The target was the HTH-type transcriptional activator TipA from Actinomycetes.

Target sequence: MTSMVDSEIDGDATVGVAAEVLGLTVRTLHHWDEIGLASPSRRTPAGYRLYTWDDLERLGRVVAYREAGLTLDAIRDVLDDATTEIGSTLREQRARLAERIHDLQQLDERLERMTDAHERGILMSDDEQREAFGEDWDPQQSRAARFVWGGSKQWAQFAEHSASRSQSQWRALSEAMSTLQRDLADAVRRSVKPGSQEADDLAERHRELFSNFFPLTRQMQVCLARMFEADPGFASYYNGIGDGLSTWFRQSIDESARHHGIDPDTATWE

Starting nanobody, numbered sequentially along the chain: DVQLQASGGGSVQAGGSLRLSCVASQNLSILAPVGWYRQVPGSQRERVALILNGGTNYAGSVEGRFTISRDNAKNSIYLQMNNLKPEDSAVYYCRAKSGKDYWGQGTQVTVSS

Predicted complex (target, then binder):
Amino acid sequence: MTSMVDSEIDGDATVGVAAEVLGLTVRTLHHWDEIGLASPSRRTPAGYRLYTWDDLERLGRVVAYREAGLTLDAIRDVLDDATTEIGSTLREQRARLAERIHDLQQLDERLERMTDAHERGILMSDDEQREAFGEDWDPQQSRAARFVWGGSKQWAQFAEHSASRSQSQWRALSEAMSTLQRDLADAVRRSVKPGSQEADDLAERHRELFSNFFPLTRQMQVCLARMFEADPGFASYYNGIGDGLSTWFRQSIDESARHHGIDPDTATWE
Amino acid sequence: DVQLQASGGGSVQAGGSLRLSCVASQNLSILAPVGWYRQVPGSQRERVALILNGGTNYAGSVEGRFTISRDNAKNSIYLQMNNLKPEDSAVYYCRAKSGKDYWGQGTQVTVSS
């Protein structure tokens, strides 16, 4: 038979069903029963809790007001005392949620820039790159660098710096590099000796300036100088600025490394 | 006094879909538990779906196939029933507890093999 005071039975929820529908633990429901906040109206013959739909309605209210930040005692007052005012607490909860949404949006924007920098290297447009680095700059160079370096730790570090760097900061870095190159050429013209204090100071300026792209250790600087001396394009560029500059600077970096306890012939990318 | 009007029942072949609707004559509390029950002649009525405070619970026999939803602006409760089986054939009743306990009049669902 089906016409039943079964609406009482059909309405009854086990503690498991009540916990699931409300996102609570069974322990929480037991606690709320124990303190008289929200009790099941019925029990099985074995003594297990059964929540009627009246009980579920009250539980739903308890959950809603707890999410609004009320203490359990305040919730009891709201549910059982008609004079309690809740509107300002709800408004405060919405304001906190809006603040968290704003913070997450800011994080997403930063991740987008980091993703783009990892894929493209330099986030500036081609025109902005030429303005910052000079009209002879080829923007394809930054895109090609990803092909060579893209799997390395150094590329990730470069991308992280690039993601936060403005056009004016790129220009300042480009100007500092140009100043260093002129000072290196002047040192070669004056026959400054590799291993001298002046040569060591120039090697350290280079290492510090280059570290704007990723941290450059002295061992890495040795490796880098040898790679640039061996590359015909880079070597030709520097030797055009100062006769013998590519070899002189590699020698100066080697001597600087020796002064810091590094054997340049066994330096590694570390 | 609130009236719940159930509709959307009908006949469908196994594997088919139906969407049941239940329209309340007045607004229901946003915190009201609402649900769908079904009854086969000679059997007890069983709860197939419950929604409360944004959370849901389903009978094991319909989980993954049925979806309960609620549109407060339309005073409506829905049951989307997918991949229907002959054993889903029943009269379906909506229920809402909003101060008082309200039941819809039922709508017949018949699934043929």
């Amino acid at each position: 038979m089906t016409s039943m005071v079964d609406s009482e039975i059909d309405g009854d929820a086990t503690v498991g069903v009540a916990a699931e529908v409300l996102g609570l633990t069974v322990r929480t429901l037991h606690h709320w029963d124990e303190i008289g906040l929200a009790s099941p109206s019925r029990r099985t013959p074995a003594g297990y809790r059964l929540y009627t739909w009246d009980d579920l309605e009250r539980l739903g209210r308890v959950v809603a007001y707890r999410e609004a930040g009320l203490t359990l005692d305040a919730i009891r007052d709201v549910l059982d005392d008609a004079t309690t005012e809740i509107g300002s607490t709800l408004r405060e909860q919405r304001a906190r949620l809006a603040e968290r949404i704003h913070d997450l949006q800011q994080l997403d924007e930063r991740l987008e820039r980091m993703t783009d920098a990892h894929e493209r290297g330099i986030l500036m447009s081609d025109d902005e790159q030429r303005e910052a680095f000079g009209e002879d700059w080829d923007p394809q160079q930054s895109r090609a660098a990803r092909f060579v370096w893209g799997g390395s730790k150094q590329w990730a570090q470069f991308a992280e710096h690039s993601a936060s760097r403005s056009q004016s900061q790129w220009r300042a870095l480009s100007e500092a590099m140009s100043t260093l190159q002129r000072d290196l050429a002047d040192a070669v013209r004056r026959s400054v000796k590799p291993g001298s204090q002046e040569a060591d100071d120039l090697a350290e300026r280079h290492r510090e300036l280059f570290s704007n792209f990723f941290p450059l250790t002295r061992q890495m600087q040795v490796c880098l100088a040898r790679m640039f001396e061996a590359d015909p394009g880079f070597a030709s560029y520097y030797n055009g600025i100062g006769d013998g500059l590519s070899t002189w600077f590699r020698q100066s970096i080697d001597e600087s490394a020796r002064h810091h306890g590094i054997d340049p012939d066994t330096a590694t990318w570390e | 006094d609130v009236q719940l009007q159930a509709s959307g029942g009908g006949s469908v072949q196994a594997g088919g879909s139906l969407r049941l609707s239940c329209v309340a004559s007045q607004n229901l509390s946003i915190l009201a538990p609402v649900g769908w029950y079904r009854q086969v002649p000679g059997s007890q009525r069983e709860r197939v779906a419950l929604i409360l405070n944004g959370g849901t619970n389903y009978a094991g026999s319909v989980e993954g196939r049925f979806t309960i939803s609620r549109d407060n602006a339309k005073n409506s409760i829905y049951l989307q029933m997918n991949n229907l089986k002959p054993e889903d054939s029943a009269v379906y009743y909506c229920r809402a507890k909003s101060g008082k306990d309200y039941w819809g009049q039922g709508t017949q669902v018949t699934v043929s093999s």

All structures and effects described here came from a structure prediction model, and real binding may differ.

## Variant 1: L52Q, N53D, G55T

The takeaway for L52Q, N53D and G55T, all in CDR2, was that predicted binding deteriorated sharply. Binder Leu52 had rested against target Val21, Leu22 and Leu56, while positions 53 and 55 only grazed the target. The variant could not be placed reliably. Polar groups beside this hydrophobic patch may have been costly, but no single mutation could be blamed.

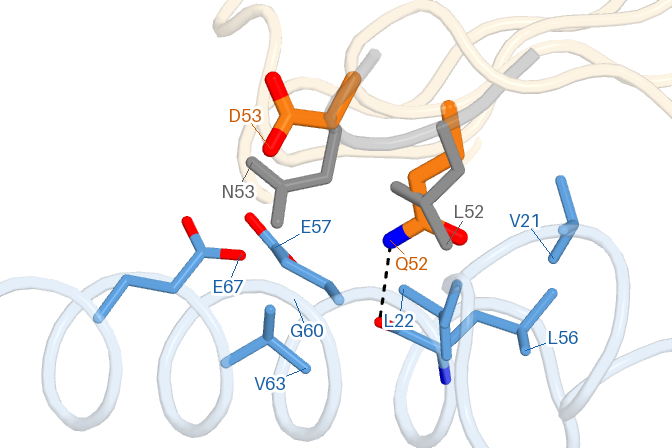
L52Q and N53D near target Val21, Leu22, Leu56 and Val63, with old side chains in gray, new ones in orange and target residues in blue. Throughout, dashed lines are the polar contacts of just the one model drawn; the discussion ignores those that don't recur across predictions.

## Variant 2: L50T, L52T, G99L

When L50T, L52T and G99L were applied to the starting design, predicted binding fell steeply. No dependable complex emerged. The two CDR2 leucines had together covered target Val21, Leu22, Trp53 and Leu56, and the smaller, more polar threonines probably covered them poorly. Added bulk at CDR3 position 99, close to target Glu57, may also have contributed.

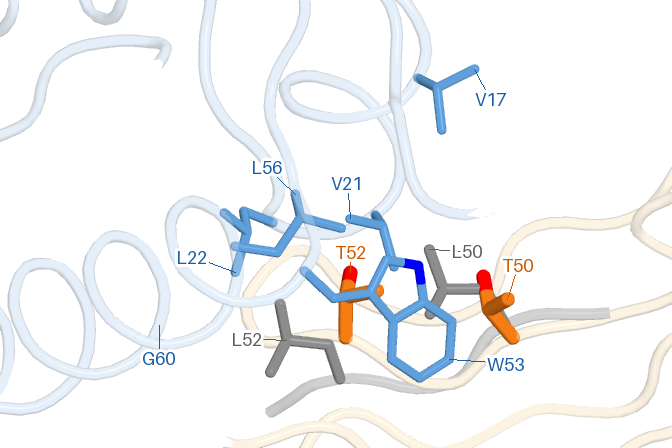
L52T and L50T, overlaid on the earlier pose, near target Val21, Leu22, Trp53 and Leu56.

## Variant 3: V34D, L50I, T56R

Following V34D, L50I and T56R, the target was predicted to be bound far worse than by the starting design. The binding mode became uncertain. L50I kept a hydrophobic side chain, whereas the other mutations introduced charges at the margins: CDR1 position 34 near target Trp53, and CDR2 position 56 near target Glu20 and Val21. Those charges were the likelier cause.

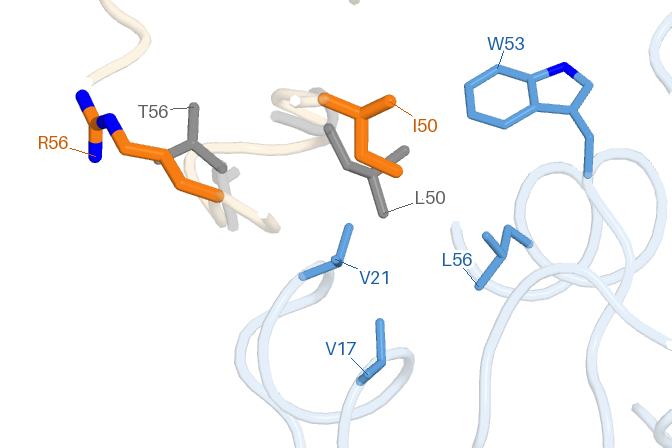
L50I and T56R near target Val17, Val21, Trp53 and Leu56.

## Variant 4: P33F

For P33F alone, the result was a large drop in predicted binding. Pro33 in CDR1 had sat against target Trp53 and Glu57, and with phenylalanine the model found no convincing arrangement. The larger ring may not have fitted, or the loop may have depended on proline's rigidity.

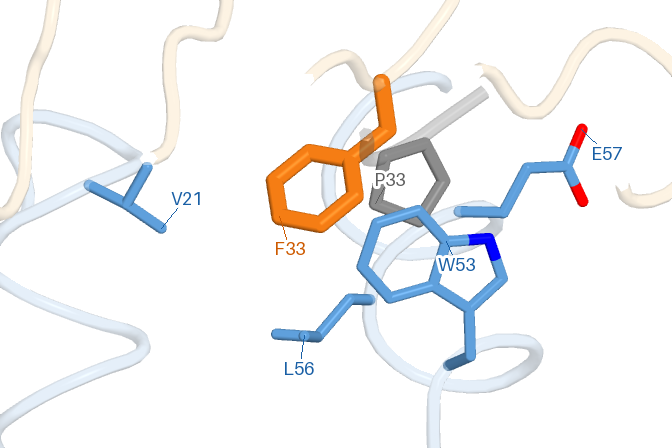
P33F near target Val21, Trp53, Leu56 and Glu57.

## Variant 5: L50I, I51T, N53L

With L50I, I51T and N53L applied to CDR2, predicted binding went up. Binder Asn53 had only skimmed the target, but leucine settled against target Gly60 and Val63, a nonpolar helix surface that plausibly suited it better. Binder Thr51 lightly approached target Val21, while Ile50 kept target Trp53 but lost Val21. Binder Leu31 also lost target Ala64. The gain could not be assigned to one mutation, and all three were carried forward in the current lead.

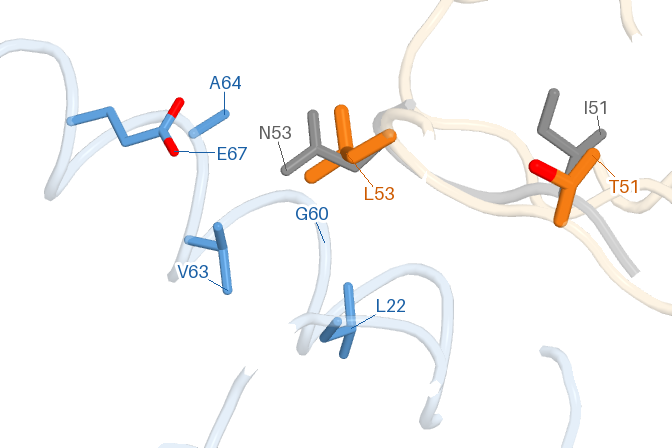
N53L and I51T near target Leu22, Gly60, Val63 and Ala64.

## Variant 6: L52G, G55P, S98R

After L52G, G55P and S98R, the target was expected to be bound much more weakly than by the current lead. No trustworthy placement was obtained. Glycine removed the binder side chain that had met target Leu22 and Leu56, and proline may have distorted CDR2. The effect of arginine at CDR3 position 98, near target Glu57, could not be separated from these.

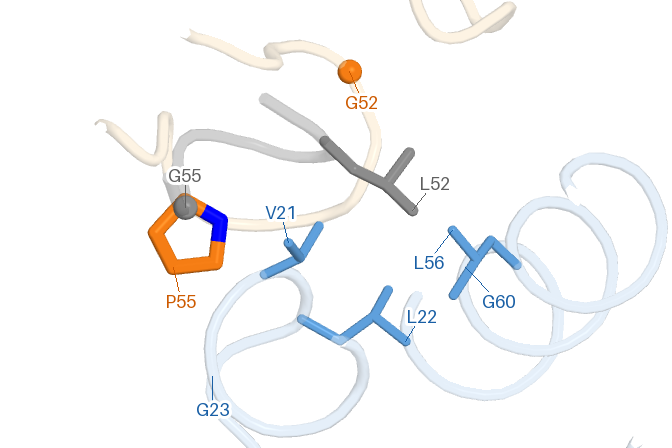
L52G and G55P near target Val21, Leu22 and Leu56.

## Variant 7: K97V

The finding for K97V was that modelled binding deteriorated greatly. Lys97 in CDR3 had lain against target Trp53 and formed a salt bridge with target Asp54. Valine still touched both, but the salt bridge vanished, the binder shifted, and its Gly99 lost a backbone hydrogen bond to target Glu57. A short, nonpolar side chain apparently left the Asp54 carboxylate without a suitable partner.

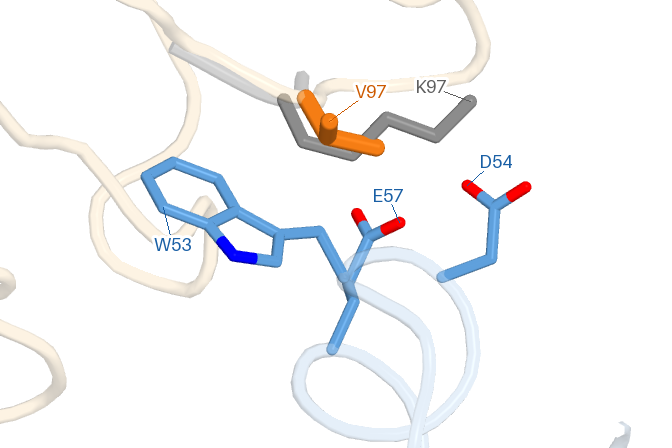
K97V near target Trp53, Asp54 and Glu57.

## Variant 8: L31F

When L31F was applied to CDR1, predicted binding rose. Leucine had contacted only target Arg61, whereas phenylalanine also reached Ala64. The broader ring probably covered more of this helix face. The gain came even though binder Leu53 lost target Val63 and binder Gly99 lost its backbone hydrogen bond to target Glu57. This variant became the current lead.

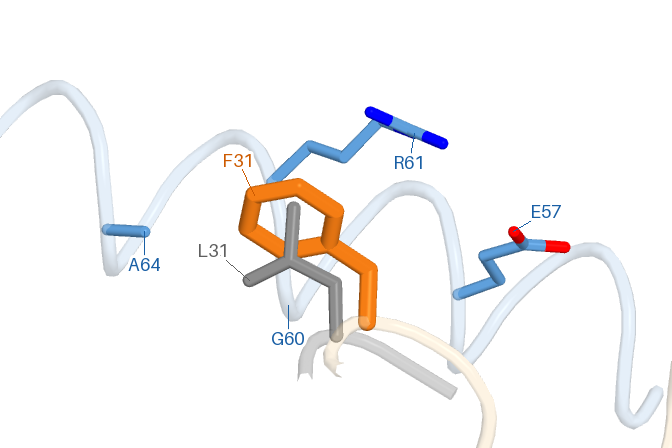
L31F near target Gly60, Arg61 and Ala64.

## Variant 9: F31L, L52H, D101I

Following F31L, L52H and D101I, computed binding was far below that of the current lead. The model could not settle on a complex. Leucine at binder position 31 had previously supported a defined interface, so the reversal alone seemed insufficient. Polar histidine facing target Val21, Leu22 and Leu56 was a stronger suspect, though the CDR3 mutation at the edge of target Trp53 may have mattered.

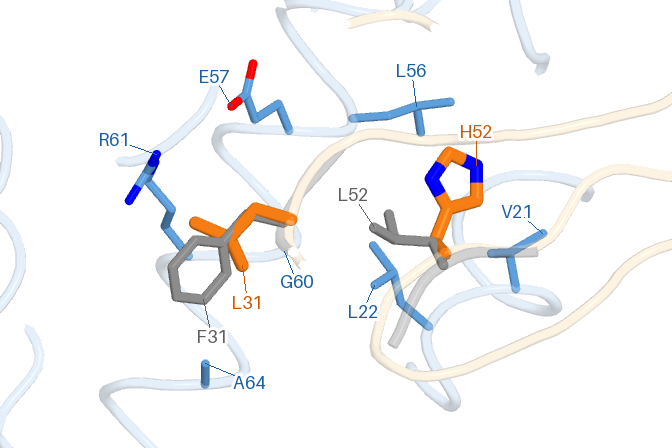
L52H and F31L, overlaid on the earlier pose, near target Val21, Leu22, Leu56, Arg61 and Ala64.

## Variant 10: P33W, L52T, N57K

The takeaway for P33W, L52T and N57K was a severe decline in predicted binding. Three established contacts were altered, and no reliable pose remained. Tryptophan probably crowded the space binder Pro33 had occupied against target Trp53, Leu56 and Glu57, while threonine again replaced the hydrophobic Leu52. In CDR2, Asn57 had hydrogen-bonded to target Glu20; lysine could in principle pair with that acid, but no benefit was evident in this combination.

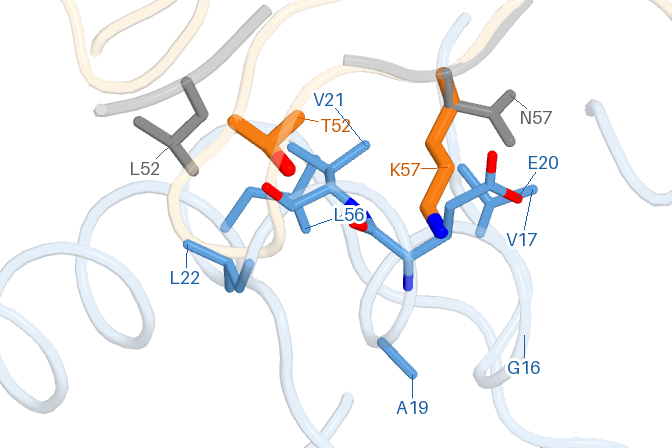
L52T and N57K, overlaid on the earlier pose, near target Val17, Glu20, Val21, Leu22 and Leu56.

## Variant 11: A32N, T51W, R95Y

Once A32N, T51W and R95Y were applied, predicted binding went down substantially. The binder's position was left unresolved. Arg95 in CDR3 had lain against target Trp53 and hydrogen-bonded to the backbone of target Asp10, a dual role tyrosine may not have reproduced. Binder positions 32 and 51 had made only slight contact, although a bulky tryptophan could have disturbed CDR2.

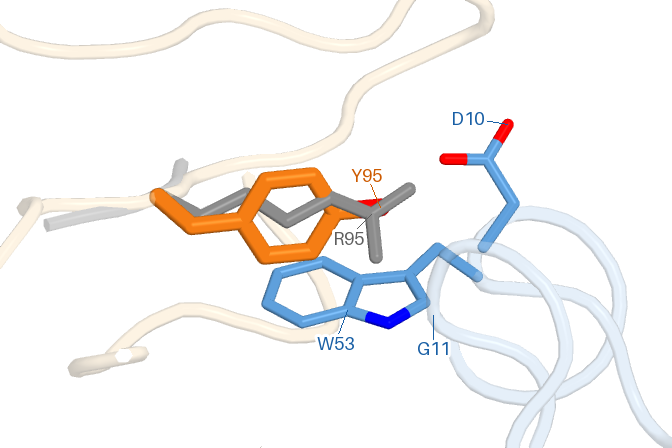
R95Y, overlaid on the earlier pose, near target Asp10, Gly11 and Trp53.

## Variant 12: A32S, V34L, K97Y

Following A32S, V34L and K97Y, the target was predicted to be bound better than by the current lead. Binder Tyr97 replaced the salt bridge to target Asp54 with a hydrogen bond, stayed against Asp54 and Glu57, and added contact with target Trp53. An aromatic ring with a polar tip plausibly suited this mixed surface, but it was not tested apart from the two CDR1 mutations, whose contacts remained marginal.

Elsewhere, binder Arg47 gained target Val17, Ile50 reached target Val21, and Arg95 moved its hydrogen bond from the backbone of target Asp10 to that of Gly11. All three mutations were carried into the current lead.

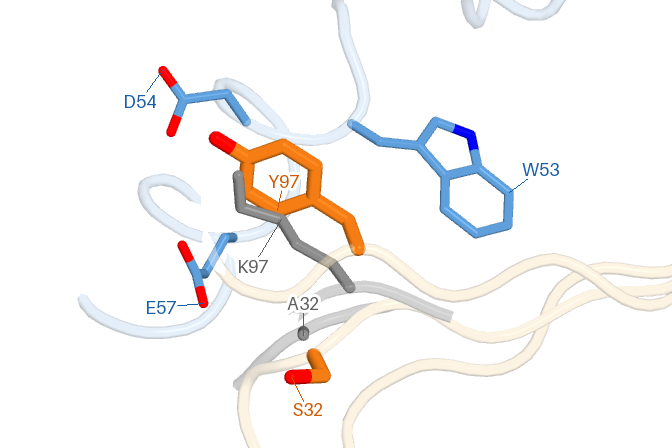
K97Y and A32S near target Trp53, Asp54 and Glu57.

## Variant 13: F31W, R95S, A96F

For F31W, R95S and A96F, the outcome was much poorer predicted binding. No credible complex was produced. Serine was probably too short to span target Gly11 and Trp53 as binder Arg95 had. The larger rings, at binder position 31 against target Gly60, Arg61 and Ala64 and at position 96 near target Trp53, may have added crowding.

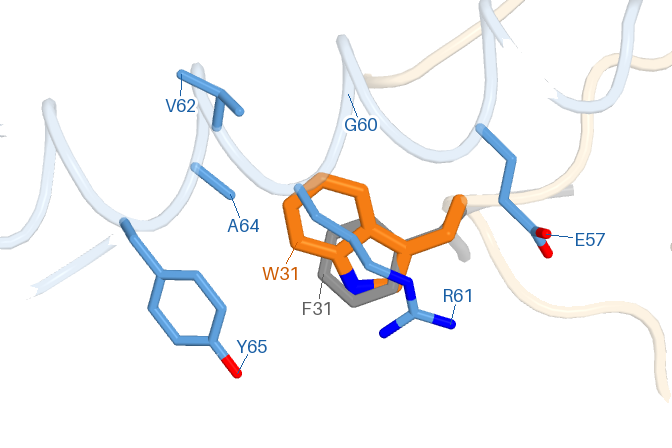
F31W, overlaid on the earlier pose, near target Gly60, Arg61 and Ala64.

## Variant 14: F31L, N57H, Y97R

When F31L, N57H and Y97R were applied, predicted binding went down. Binder Leu31 kept target Arg61 but lost Gly60 and Ala64. His57 preserved the asparagine's contacts, including the hydrogen bond to target Glu20, and Arg97 formed salt bridges with target Asp54 and Glu57.

In the framework, Tyr37 gained a hydrogen bond to target Trp53, and Arg47 traded contact with target Val17 for hydrogen bonds to the Gly11 and Asp12 backbone. Binder Ile50 lost target Val21, and Arg95 lost its hydrogen bond. The new polar interactions apparently did not offset these losses.

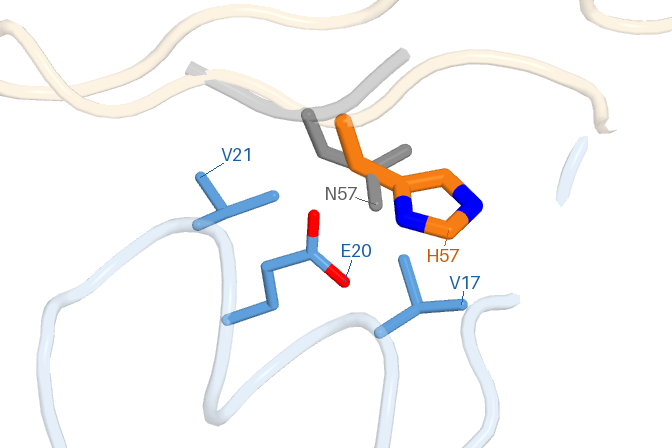
N57H near target Val17, Glu20 and Val21.

## Variant 15: R95M

After R95M, the target was expected to be bound far less well than by the current lead. The pose could not be established. Methionine is long and flexible but lacks the guanidinium group with which binder Arg95 had hydrogen-bonded to the target Gly11 backbone. This single mutation suggested that length alone was not enough.

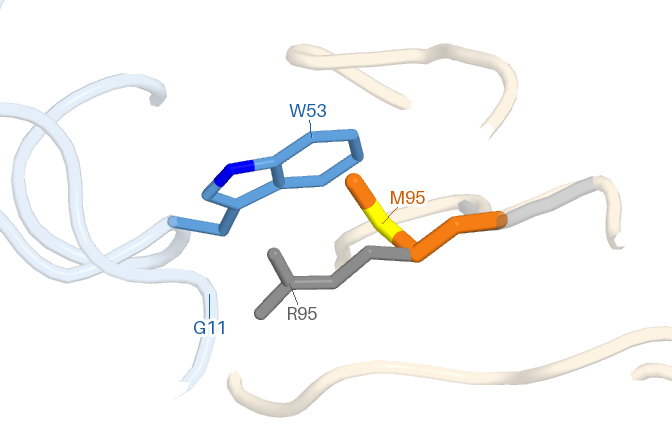
R95M, overlaid on the earlier pose, near target Gly11 and Trp53.

## Variant 16: L53F, N57H, R95M

The result for L53F, N57H and R95M was that modelled binding deteriorated markedly. Here a pose was obtained, in which binder Met95 touched target Trp53 but no longer engaged Gly11. Binder Phe53 contacted target Val63 and Ala64 instead of Gly60, and His57 again kept the asparagine's contacts. Binder Pro33 lost target Leu56 and Glu57, and Tyr37 lost target Gly11. Given the previous variant, R95M was the likeliest cause.

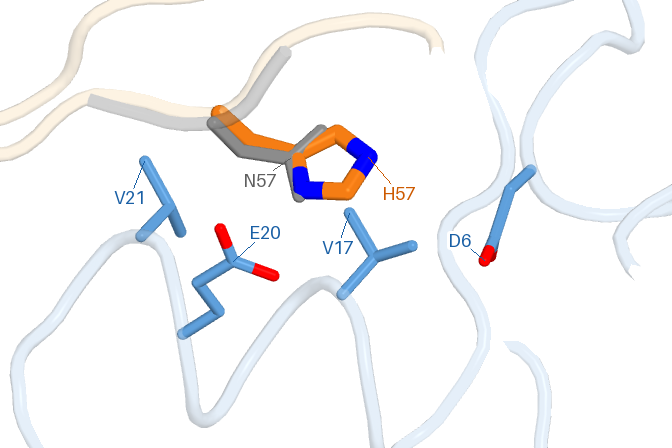
N57H near target Val17, Glu20 and Val21.

## Final design and target preferences

Variant 12 was the best design overall, with a confidently modelled interface and far better predicted binding than the start. It carried L31F, A32S, V34L, L50I, I51T, N53L and K97Y.

Final sequence: DVQLQASGGGSVQAGGSLRLSCVASQNLSIFSPLGWYRQVPGSQRERVAITLLGGTNYAGSVEGRFTISRDNAKNSIYLQMNNLKPEDSAVYYCRAYSGKDYWGQGTQVTVSS

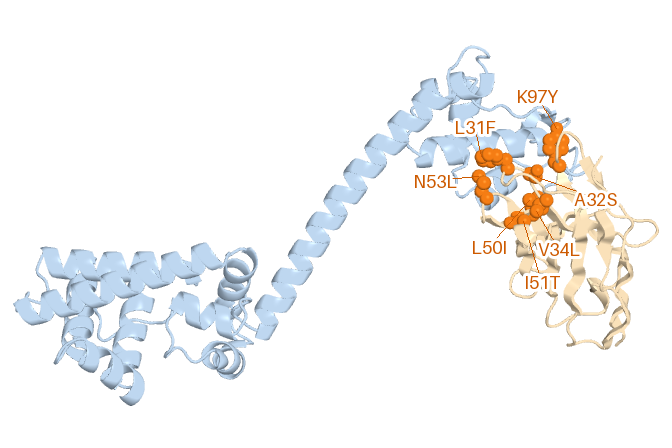
The final complex, with the target in pale blue, the binder in pale orange and side chains that differ from the start as orange spheres.

The predictions favored aliphatic side chains at binder positions 50, 52 and 53, covering target Val21, Leu22, Trp53, Leu56 and Gly60. In CDR1, they favored compact Pro33 against target Trp53 and Phe31 across target Gly60, Arg61 and Ala64. In CDR3, they favored Arg95, linking target Trp53 to the Gly11 backbone, and a large side chain at position 97 able to bond with target Asp54, with tyrosine in the best design. At binder position 57, asparagine and histidine both hydrogen-bonded to target Glu20, though histidine appeared only in poorer variants.

The predictions argued against a bulky ring at binder position 33, a short nonpolar residue at 97 and replacement of Arg95. Every variant with a polar or smaller residue in place of Leu52 also fared badly, although always alongside other mutations. Extra salt bridges did not ensure better predicted binding when nonpolar contacts were lost.